The target is late endosomal/lysosomal adaptor and MAPK and MTOR activator 5, from Psoroptidia; the sequence used may be one domain of it.

Target sequence: MERKIAKICKETLSSSESKLGIIVTDMNGLCLATDGCGDKNLAPTLLKIIQSANKLDENKKESMAIRIDCQDHYINVKQHNNVIVAVYDRY

Starting binder, the first baseline: MTDDDDRDDLRDYLDVVVRDPAAADNLTRLEPYAEPIFRRAAERFGNISSIRIRIRDGGRVIVVRLRNPDGNEAELEFRVSELREALDQ

Here is the predicted structure of the unmutated complex.
Amino acid sequence: MERKIAKICKETLSSSESKLGIIVTDMNGLCLATDGCGDKNLAPTLLKIIQSANKLDENKKESMAIRIDCQDHYINVKQHNNVIVAVYDRY
Amino acid sequence: MTDDDDRDDLRDYLDVVVRDPAAADNLTRLEPYAEPIFRRAAERFGNISSIRIRIRDGGRVIVVRLRNPDGNEAELEFRVSELREALDQ
Repeated sequence: MERKIAKICKETLSSSESKLGIIVTDMNGLCLATDGCGDKNLAPTLLKIIQSANKLDENKKESMAIRIDCQDHYINVKQHNNVIVAVYDRY
Repeated sequence: MTDDDDRDDLRDYLDVVVRDPAAADNLTRLEPYAEPIFRRAAERFGNISSIRIRIRDGGRVIVVRLRNPDGNEAELEFRVSELREALDQ
């Protein structure tokens, strides 16, 4: 499972000119894969942000998209089934 | 990007970008306040489809823009000092 996720992360970054990094985290806060500028130490932080956001949409199964704007890039965070994916993108 | 030499060059470039303290700081600044921010967002705006977060004023202000599936938007501003006070109660 982790080898397949790591391969997808590498393929995602290599196929994109704008993507700078990726973090994939499970629902226990454990980093399953990271590539590029993704910092695995942020996995517990990403989980807590997503858990807080999940409380906003009690009637939907689909998680919302969260974008965090930084000075020279932004981070898109979304839960996909039982994993949390954060993607660092260049503006 | 399986080759070690190409991978090292890319990682060196990305390490420079990631070491920007503002970028790492934005995630850690948001996390303690995510629950109260999102709770206030839910009180204002039901059925939220996306959230866009921006940190301003040297980290003192968090701006949150909400959107629902119908395309309606709302914007909330939070002062970190006020969020910290609320959490300390």

No laboratory measurements enter this account: the structures and the effects on binding are all computational predictions.

### Candidate 1: positions 1, 27 and 38

After three mutations, glycine in place of Met1, alanine in place of Leu27 and serine in place of Phe38, the binder is predicted to hold on to the target more loosely than the baseline does. Met1 has no steady contact to lose. Leu27, on the binder's second helix, packs on the target's Leu46, Ile68 and Ile75, while Phe38, further along that helix, sits against Ile49, Ser52, Ala53, Leu56 and Ile66. The new side chains have no reliably modelled position, so their contacts can't be read. A likely reason for the loss is that alanine and serine are too small to fill these largely greasy sites, though the trial can't divide the blame. The baseline is unchanged.

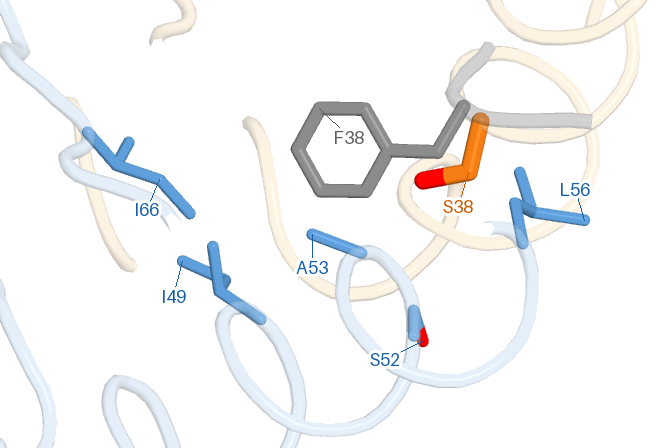
Serine in place of the binder's Phe38, with the old side chain gray, the new one orange and the target's Ile49, Ser52, Ala53, Leu56 and Ile66 blue. These views use one predicted model apiece and draw its polar contacts as dashes; the text counts only contacts that most of the models share.

### Candidate 2: positions 11, 31 and 53

If you put histidine in place of Arg11, leucine in place of Glu31 and glutamine in place of Ile53 in this binder, predicted binding to the target goes down. Arg11, on the first helix, has no steady contact. Glu31, on the second, lies against the target's Thr45, Lys48 and Ile49. Ile53, on the first strand, pairs backbone to backbone with the target's Arg67 and Asp69. The model doesn't settle on a pose for the mutated residues. Leucine can't offer the negative charge that glutamate holds near Lys48, which may contribute, but the three mutations come together and none can be singled out. The baseline stands.

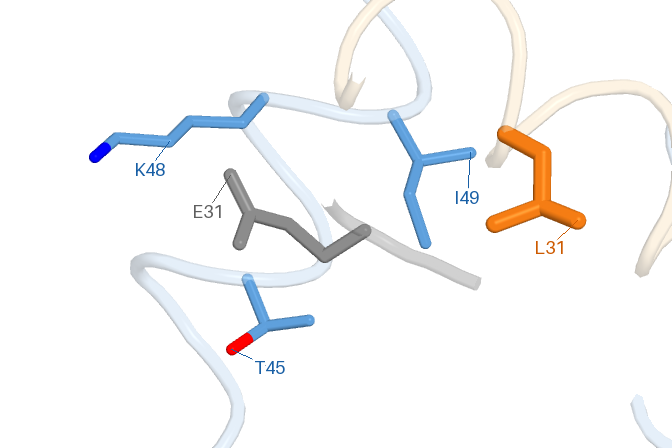
Leucine in place of the binder's Glu31, laid onto the earlier design's pose, with the target's Thr45, Lys48 and Ile49.

### Candidate 3: position 35

The predicted effect of aspartate in place of Glu35 on binding is positive. Glu35, on the second helix, forms a salt bridge with the target's Lys55. The aspartate keeps that salt bridge and adds a hydrogen bond to the target's Ser52, while the modelled pose as a whole shifts. Aspartate carries the same charge on a shorter side chain, so the likely benefit is a second polar partner gained without giving up the first. This mutation is carried forward, and the design containing it becomes the baseline.

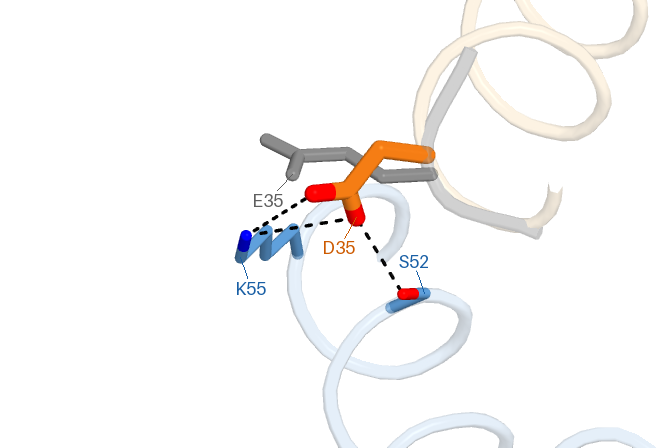
Aspartate in place of the binder's Glu35, with the target's Ser52 and Lys55.

### Candidate 4: position 50

Take the new baseline and put alanine in place of Ser50: the binder is now predicted to bind the target as before. Ser50, on the first strand, packs on the target's Ala65. The alanine only grazes Ala65 and its neighbor Met64. Serine and alanine are both small, and no hydrogen bond from Ser50 to the target is seen in the baseline, so there is probably little here to lose. The mutation is not carried forward.

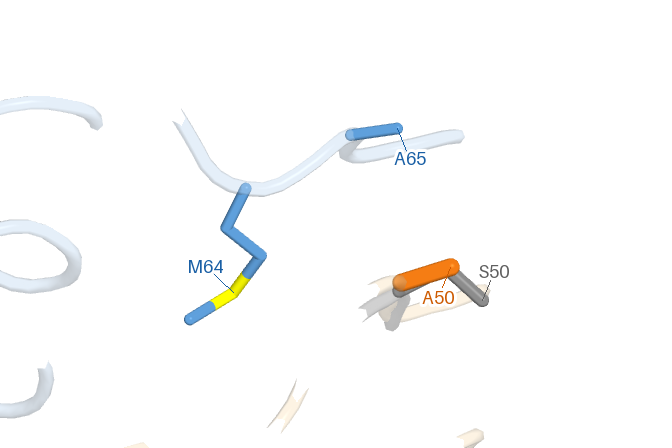
Alanine in place of the binder's Ser50, with the target's Met64 and Ala65.

### Candidate 5: position 27

After tyrosine replaces Leu27, the binder is predicted to hold on to the target much more loosely than the baseline does. In the current baseline, Leu27 packs on the target's Leu42, Leu46, Ile68 and Ile75, a wholly aliphatic set of neighbors. The tyrosine has no dependable modelled position. It is bulkier than leucine and brings a polar hydroxyl, and either feature could suit this greasy site poorly. Here the mutation stands alone, so the predicted loss belongs to it. The baseline keeps Leu27.

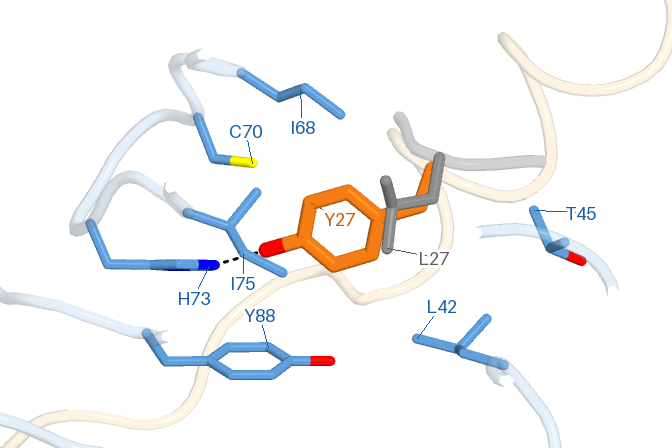
Tyrosine in place of the binder's Leu27, with the target's Leu42, Thr45, Ile68, Cys70, His73, Ile75 and Tyr88.

### Candidate 6: position 31

If you put tryptophan in place of Glu31, predicted binding to the target goes down, and by a wide margin. The glutamate rests against the target's Thr45, Lys48 and Ile49. No trustworthy placement emerges for the tryptophan, so its contacts remain unknown. Tryptophan is far larger and has no negative charge to set near Lys48; one or both of these probably explains the loss. Glu31 stays in the baseline.

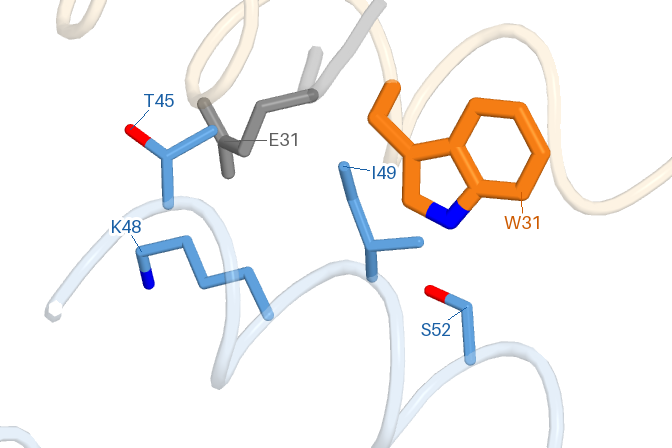
Tryptophan in place of the binder's Glu31, with the target's Thr45, Lys48, Ile49 and Ser52.

### Candidate 7: positions 1, 51 and 53

The predicted effect on binding of serine in place of Met1, glutamine in place of Ile51 and valine in place of Ile53 is strongly negative. Met1 again has no steady contact. Ile51, on the first strand, packs on the target's Met64 and pairs through its backbone with Ala65 and Arg67; Ile53 pairs in the same way with Arg67 and Asp69. The altered residues can't be placed with confidence. Polar glutamine may be a poor match for the greasy surface at Met64, but this trial alone can't separate the three mutations. None is kept.

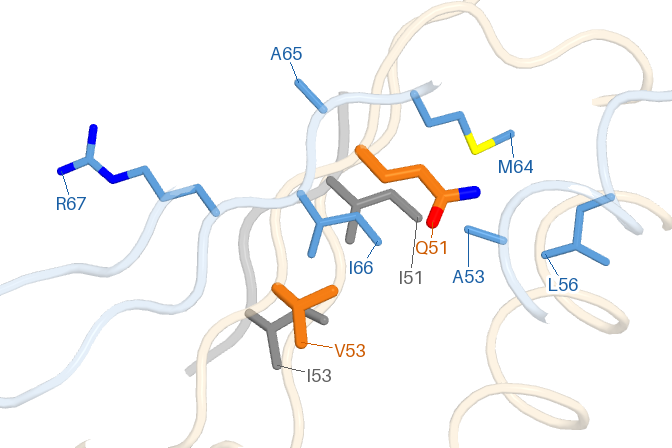
Glutamine in place of the binder's Ile51 and valine in place of its Ile53, with the target's Ala53, Leu56, Met64, Ala65, Ile66 and Arg67.

### Candidate 8: position 53

Put valine in place of Ile53 as the only mutation, and the binder is predicted to bind the target as before. The valine keeps the backbone pairing with the target's Arg67 and Asp69 and also packs on Ile68. Both side chains are aliphatic and close in size, which fits the unchanged result. It also makes this mutation an unlikely main cause of the previous candidate's large loss. The baseline retains Ile53.

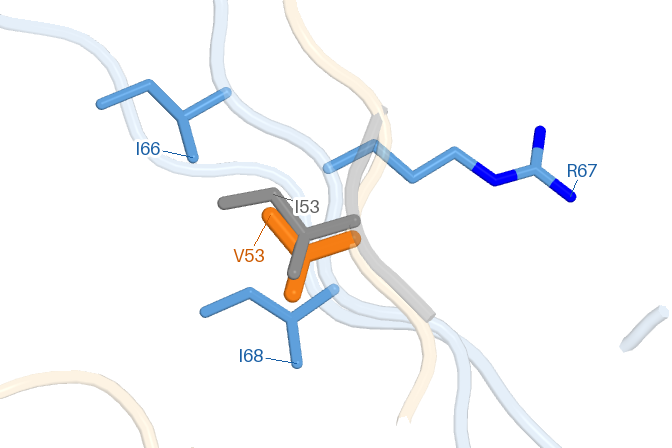
Valine in place of the binder's Ile53, with the target's Ile66, Arg67 and Ile68.

### Candidate 9: positions 27, 38 and 49

After tyrosine replaces Leu27, isoleucine replaces Phe38 and threonine replaces Ser49, the binder is predicted to hold on to the target far more loosely than the baseline does. Leu27 and Phe38 both pack against the target from the second helix, and Ser49, on the first strand, pairs backbone to backbone with the target's Ala65. The new residues have no clear modelled pose. Tyrosine at position 27 was costly by itself, so it probably accounts for much of this loss; what the other two add is unknown. The baseline is unchanged.

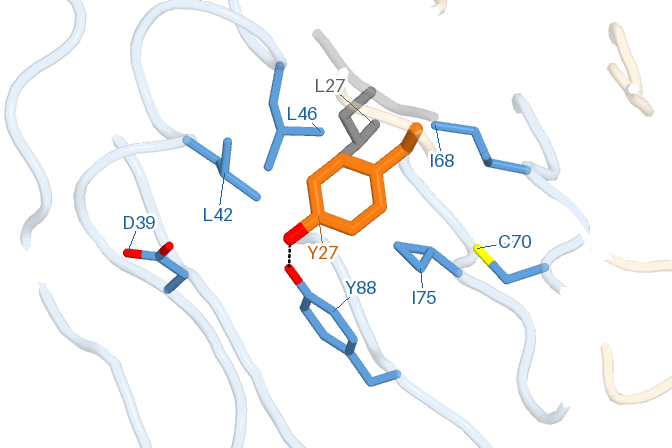
Tyrosine in place of the binder's Leu27, with the target's Asp39, Leu42, Leu46, Ile68, Cys70, Ile75 and Tyr88.

### Candidate 10: positions 13, 27 and 52

If you put isoleucine in place of Tyr13, isoleucine in place of Leu27 and glutamine in place of Arg52, predicted binding to the target goes down. Tyr13, on the first helix, packs on the target's Leu20. Arg52, on the first strand, forms a salt bridge with the target's Asp69, although it also lies close to Arg67, which has the same charge. The mutated residues are not reliably placed. Uncharged glutamine can't form that salt bridge, a plausible part of the loss, but the share of each mutation stays open. All three are dropped.

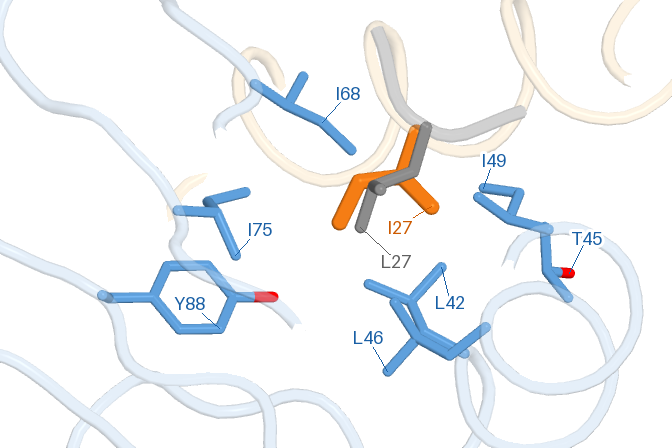
Isoleucine in place of the binder's Leu27, with the target's Leu42, Thr45, Leu46, Ile49, Ile68, Ile75 and Tyr88.

### Candidate 11: position 38

The predicted effect of tyrosine in place of Phe38 on binding is negative. In the baseline, the phenylalanine packs on the target's Ile49, Ser52, Ala53 and Leu56. The tyrosine's position is too uncertain to list its contacts. The two side chains are both aromatic and differ by one hydroxyl, so the likely problem is a polar group introduced among mostly greasy neighbors. Phe38 stays.

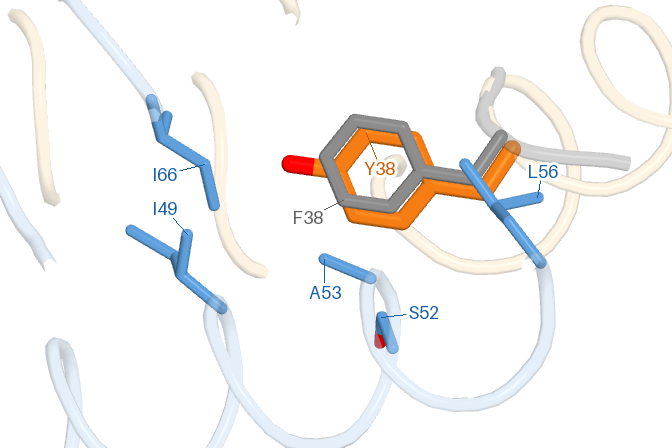
Tyrosine in place of the binder's Phe38, with the target's Ile49, Ser52, Ala53, Leu56 and Ile66.

### Candidate 12: positions 3, 7 and 50

Put glutamate in place of Asp3, glutamate in place of Arg7 and valine in place of Ser50, and the binder is predicted to bind the target less readily. Positions 3 and 7, on the first helix, have no steady contact before or after. The valine only brushes the target's Ala65, where the serine packed on it, while the binder's Ile51 gains a contact with Ile66. These modest changes don't clearly explain the loss, and the trial doesn't show which mutation causes it. The baseline stands.

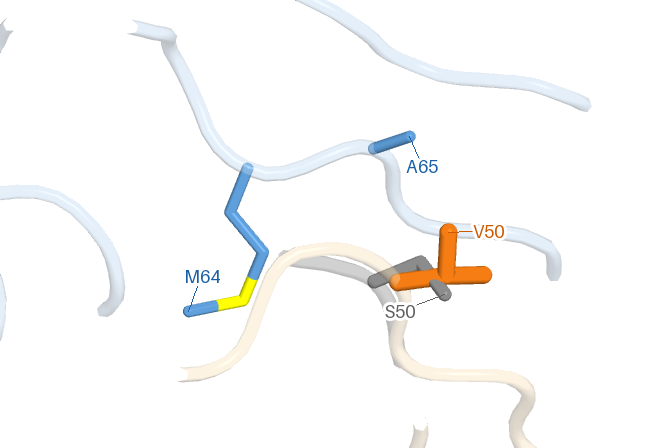
Valine in place of the binder's Ser50, with the target's Met64 and Ala65.

### Candidate 13: positions 22, 27 and 50

After methionine replaces Ala22, valine replaces Leu27 and leucine replaces Ser50, the binder is predicted to hold on to the target more loosely than the baseline does. The methionine, at the start of the second helix, touches the target's Cys70 and Gln71 only lightly. The valine keeps Leu42 and Leu46 and reaches Thr45, but loses Ile68 and Ile75. The leucine still packs on Ala65. Elsewhere, Arg52 loses its salt bridge with Asp69. Valine's smaller size may explain the thinner packing at position 27, though the mutations remain entangled. None is carried forward.

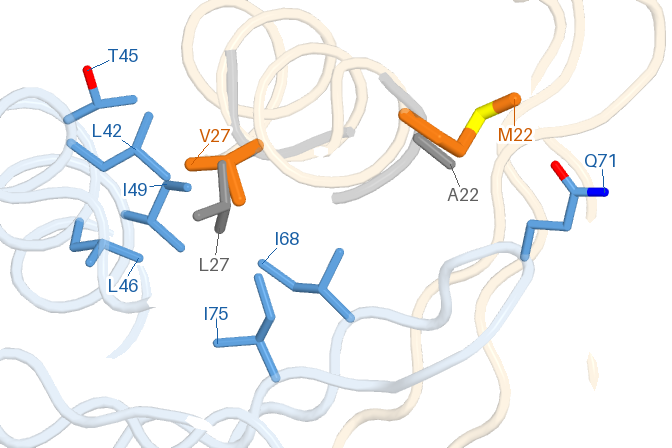
Valine in place of the binder's Leu27 and methionine in place of its Ala22, with the target's Leu42, Thr45, Leu46, Ile49, Ile68, Gln71 and Ile75.

### Candidate 14: position 3

If you put glutamate in place of Asp3 and change nothing else, predicted binding to the target stays put. Neither side chain has a steady contact with the target, and both carry a negative charge, so a neutral result is unsurprising. It also suggests that this mutation was not, by itself, what weakened candidate 12. The baseline keeps Asp3.

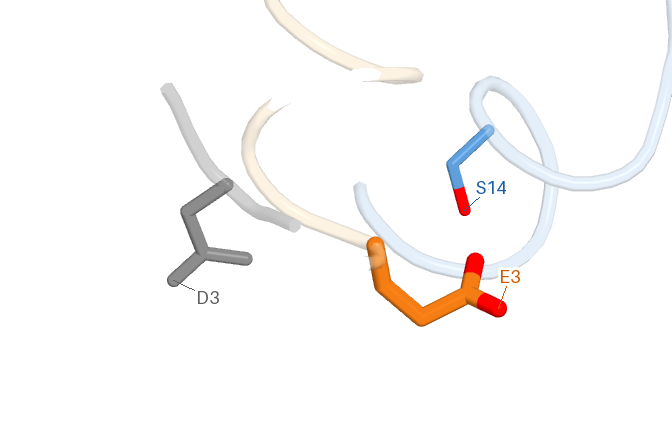
Glutamate in place of the binder's Asp3, with the old binder laid onto the new pose and the target's Ser14 drawn.

### Candidate 15: positions 49, 50 and 51

The predicted effect on binding of valine in place of Ser49, alanine in place of Ser50 and phenylalanine in place of Ile51 is positive. Position 49 keeps its backbone pairing with the target's Ala65, and position 51 keeps its own with Ala65 and Arg67. The phenylalanine packs on Leu56, Met64 and Ile66, where the isoleucine packed on Met64 alone. Its larger greasy surface is a likely source of the gain, but the valine may contribute too. Alanine at position 50 was neutral when tested alone. All three mutations join the baseline.

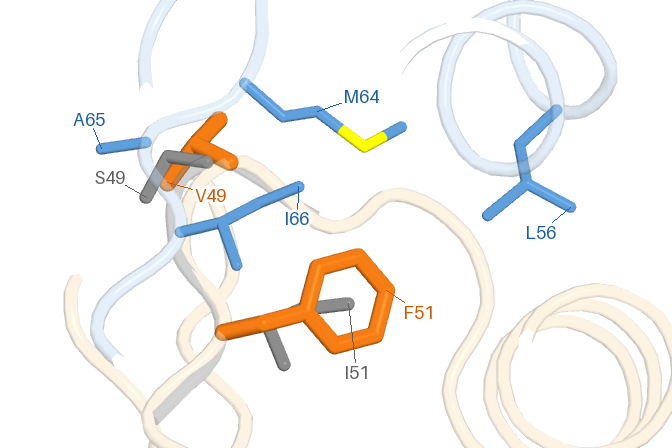
Phenylalanine in place of the binder's Ile51 and valine in place of its Ser49, with the target's Leu56, Met64, Ala65 and Ile66.

### Candidate 16: position 22

Put glutamate in place of Ala22, and the binder is predicted to bind the target far more readily. The alanine merely grazes the target's Gln71. The glutamate packs on Cys70 and Gln71, and its side chain forms a hydrogen bond to the backbone of Gln71. Nearby, the binder's Asp20 gains a hydrogen bond to His73 and packs on Tyr88, while a few greasy contacts made by Leu27 and Leu30 drop out. The new polar contacts probably outweigh those losses. The glutamate is carried forward, giving a new baseline.

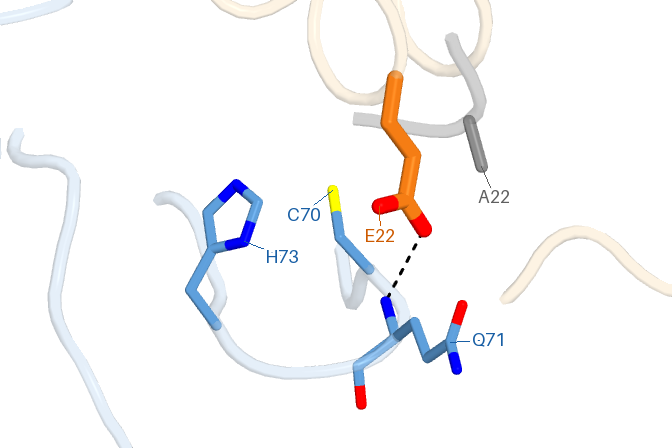
Glutamate in place of the binder's Ala22, with the target's Cys70, Gln71 and His73.

### Candidate 17: position 19

After methionine replaces Arg19, the binder is predicted to hold on to the target about as tightly as the baseline does. Arg19, in the loop before the second helix, forms a salt bridge with the target's Asp39. The methionine has no charge to replace it and makes no steady contact. The contacts alone don't explain why this loss costs so little; perhaps the salt bridge contributes little overall. The baseline keeps Arg19.

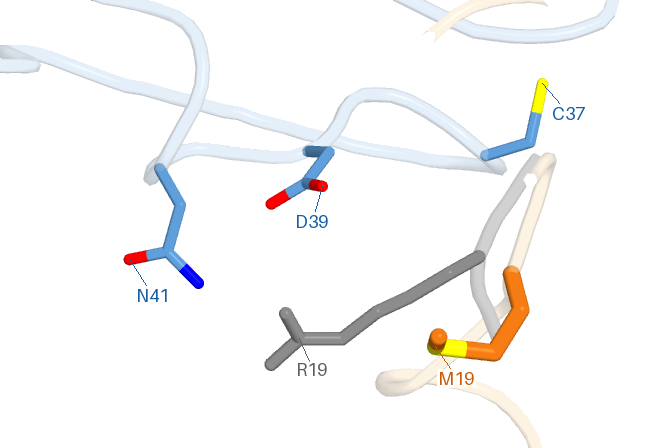
Methionine in place of the binder's Arg19, with the target's Cys37, Asp39 and Asn41.

The best design is therefore the baseline reached with candidate 16. It carries glutamate at position 22, aspartate at 35, valine at 49, alanine at 50 and phenylalanine at 51, and its predicted binding is far better than the starting binder's.

Final binder: MTDDDDRDDLRDYLDVVVRDPEAADNLTRLEPYADPIFRRAAERFGNIVAFRIRIRDGGRVIVVRLRNPDGNEAELEFRVSELREALDQ

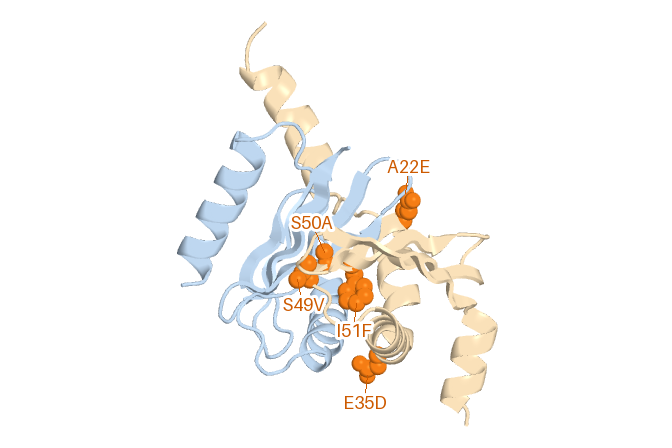
The whole final complex, with the target pale blue, the binder pale orange and the side chains that differ from the start shown as orange spheres.

### What this target wants from a binder

The predictions favor a second helix with a greasy face and well-placed acids, beside a strand that pairs with the target's own. At position 27, they favor leucine against the target's Leu46 and Ile68. Tyrosine is clearly disfavored there; alanine, isoleucine and valine appear only in weaker combinations, so the case against them is less certain. At position 38, phenylalanine suits the pocket formed by Ile49, Ser52, Ala53, Leu56 and Ile66, and even tyrosine's one added hydroxyl is predicted to hurt.

Acidic side chains suit three places on that helix: glutamate at 22, near Cys70 and Gln71; glutamate at 31, near Lys48; and aspartate at 35, near Ser52 and Lys55. Tryptophan at 31 is strongly disfavored, and leucine there is doubtful.

On the strand, backbone pairing runs through positions 49, 51 and 53. Phenylalanine at 51 looks favorable against Leu56 and Met64, although it was tested only alongside other mutations. Position 53 accepts isoleucine or valine. Position 50 accepts serine or alanine, while larger side chains there appeared only in weaker combinations. Arg52 is best kept for its salt bridge with Asp69, with the caution that its replacement was never tested alone.

Not every contact matters equally: losing the salt bridge from Arg19 is predicted to cost almost nothing. What the predictions warn against most is placing bulky aromatic side chains at positions 27 and 31, and adding polar groups where the target's surface is greasy.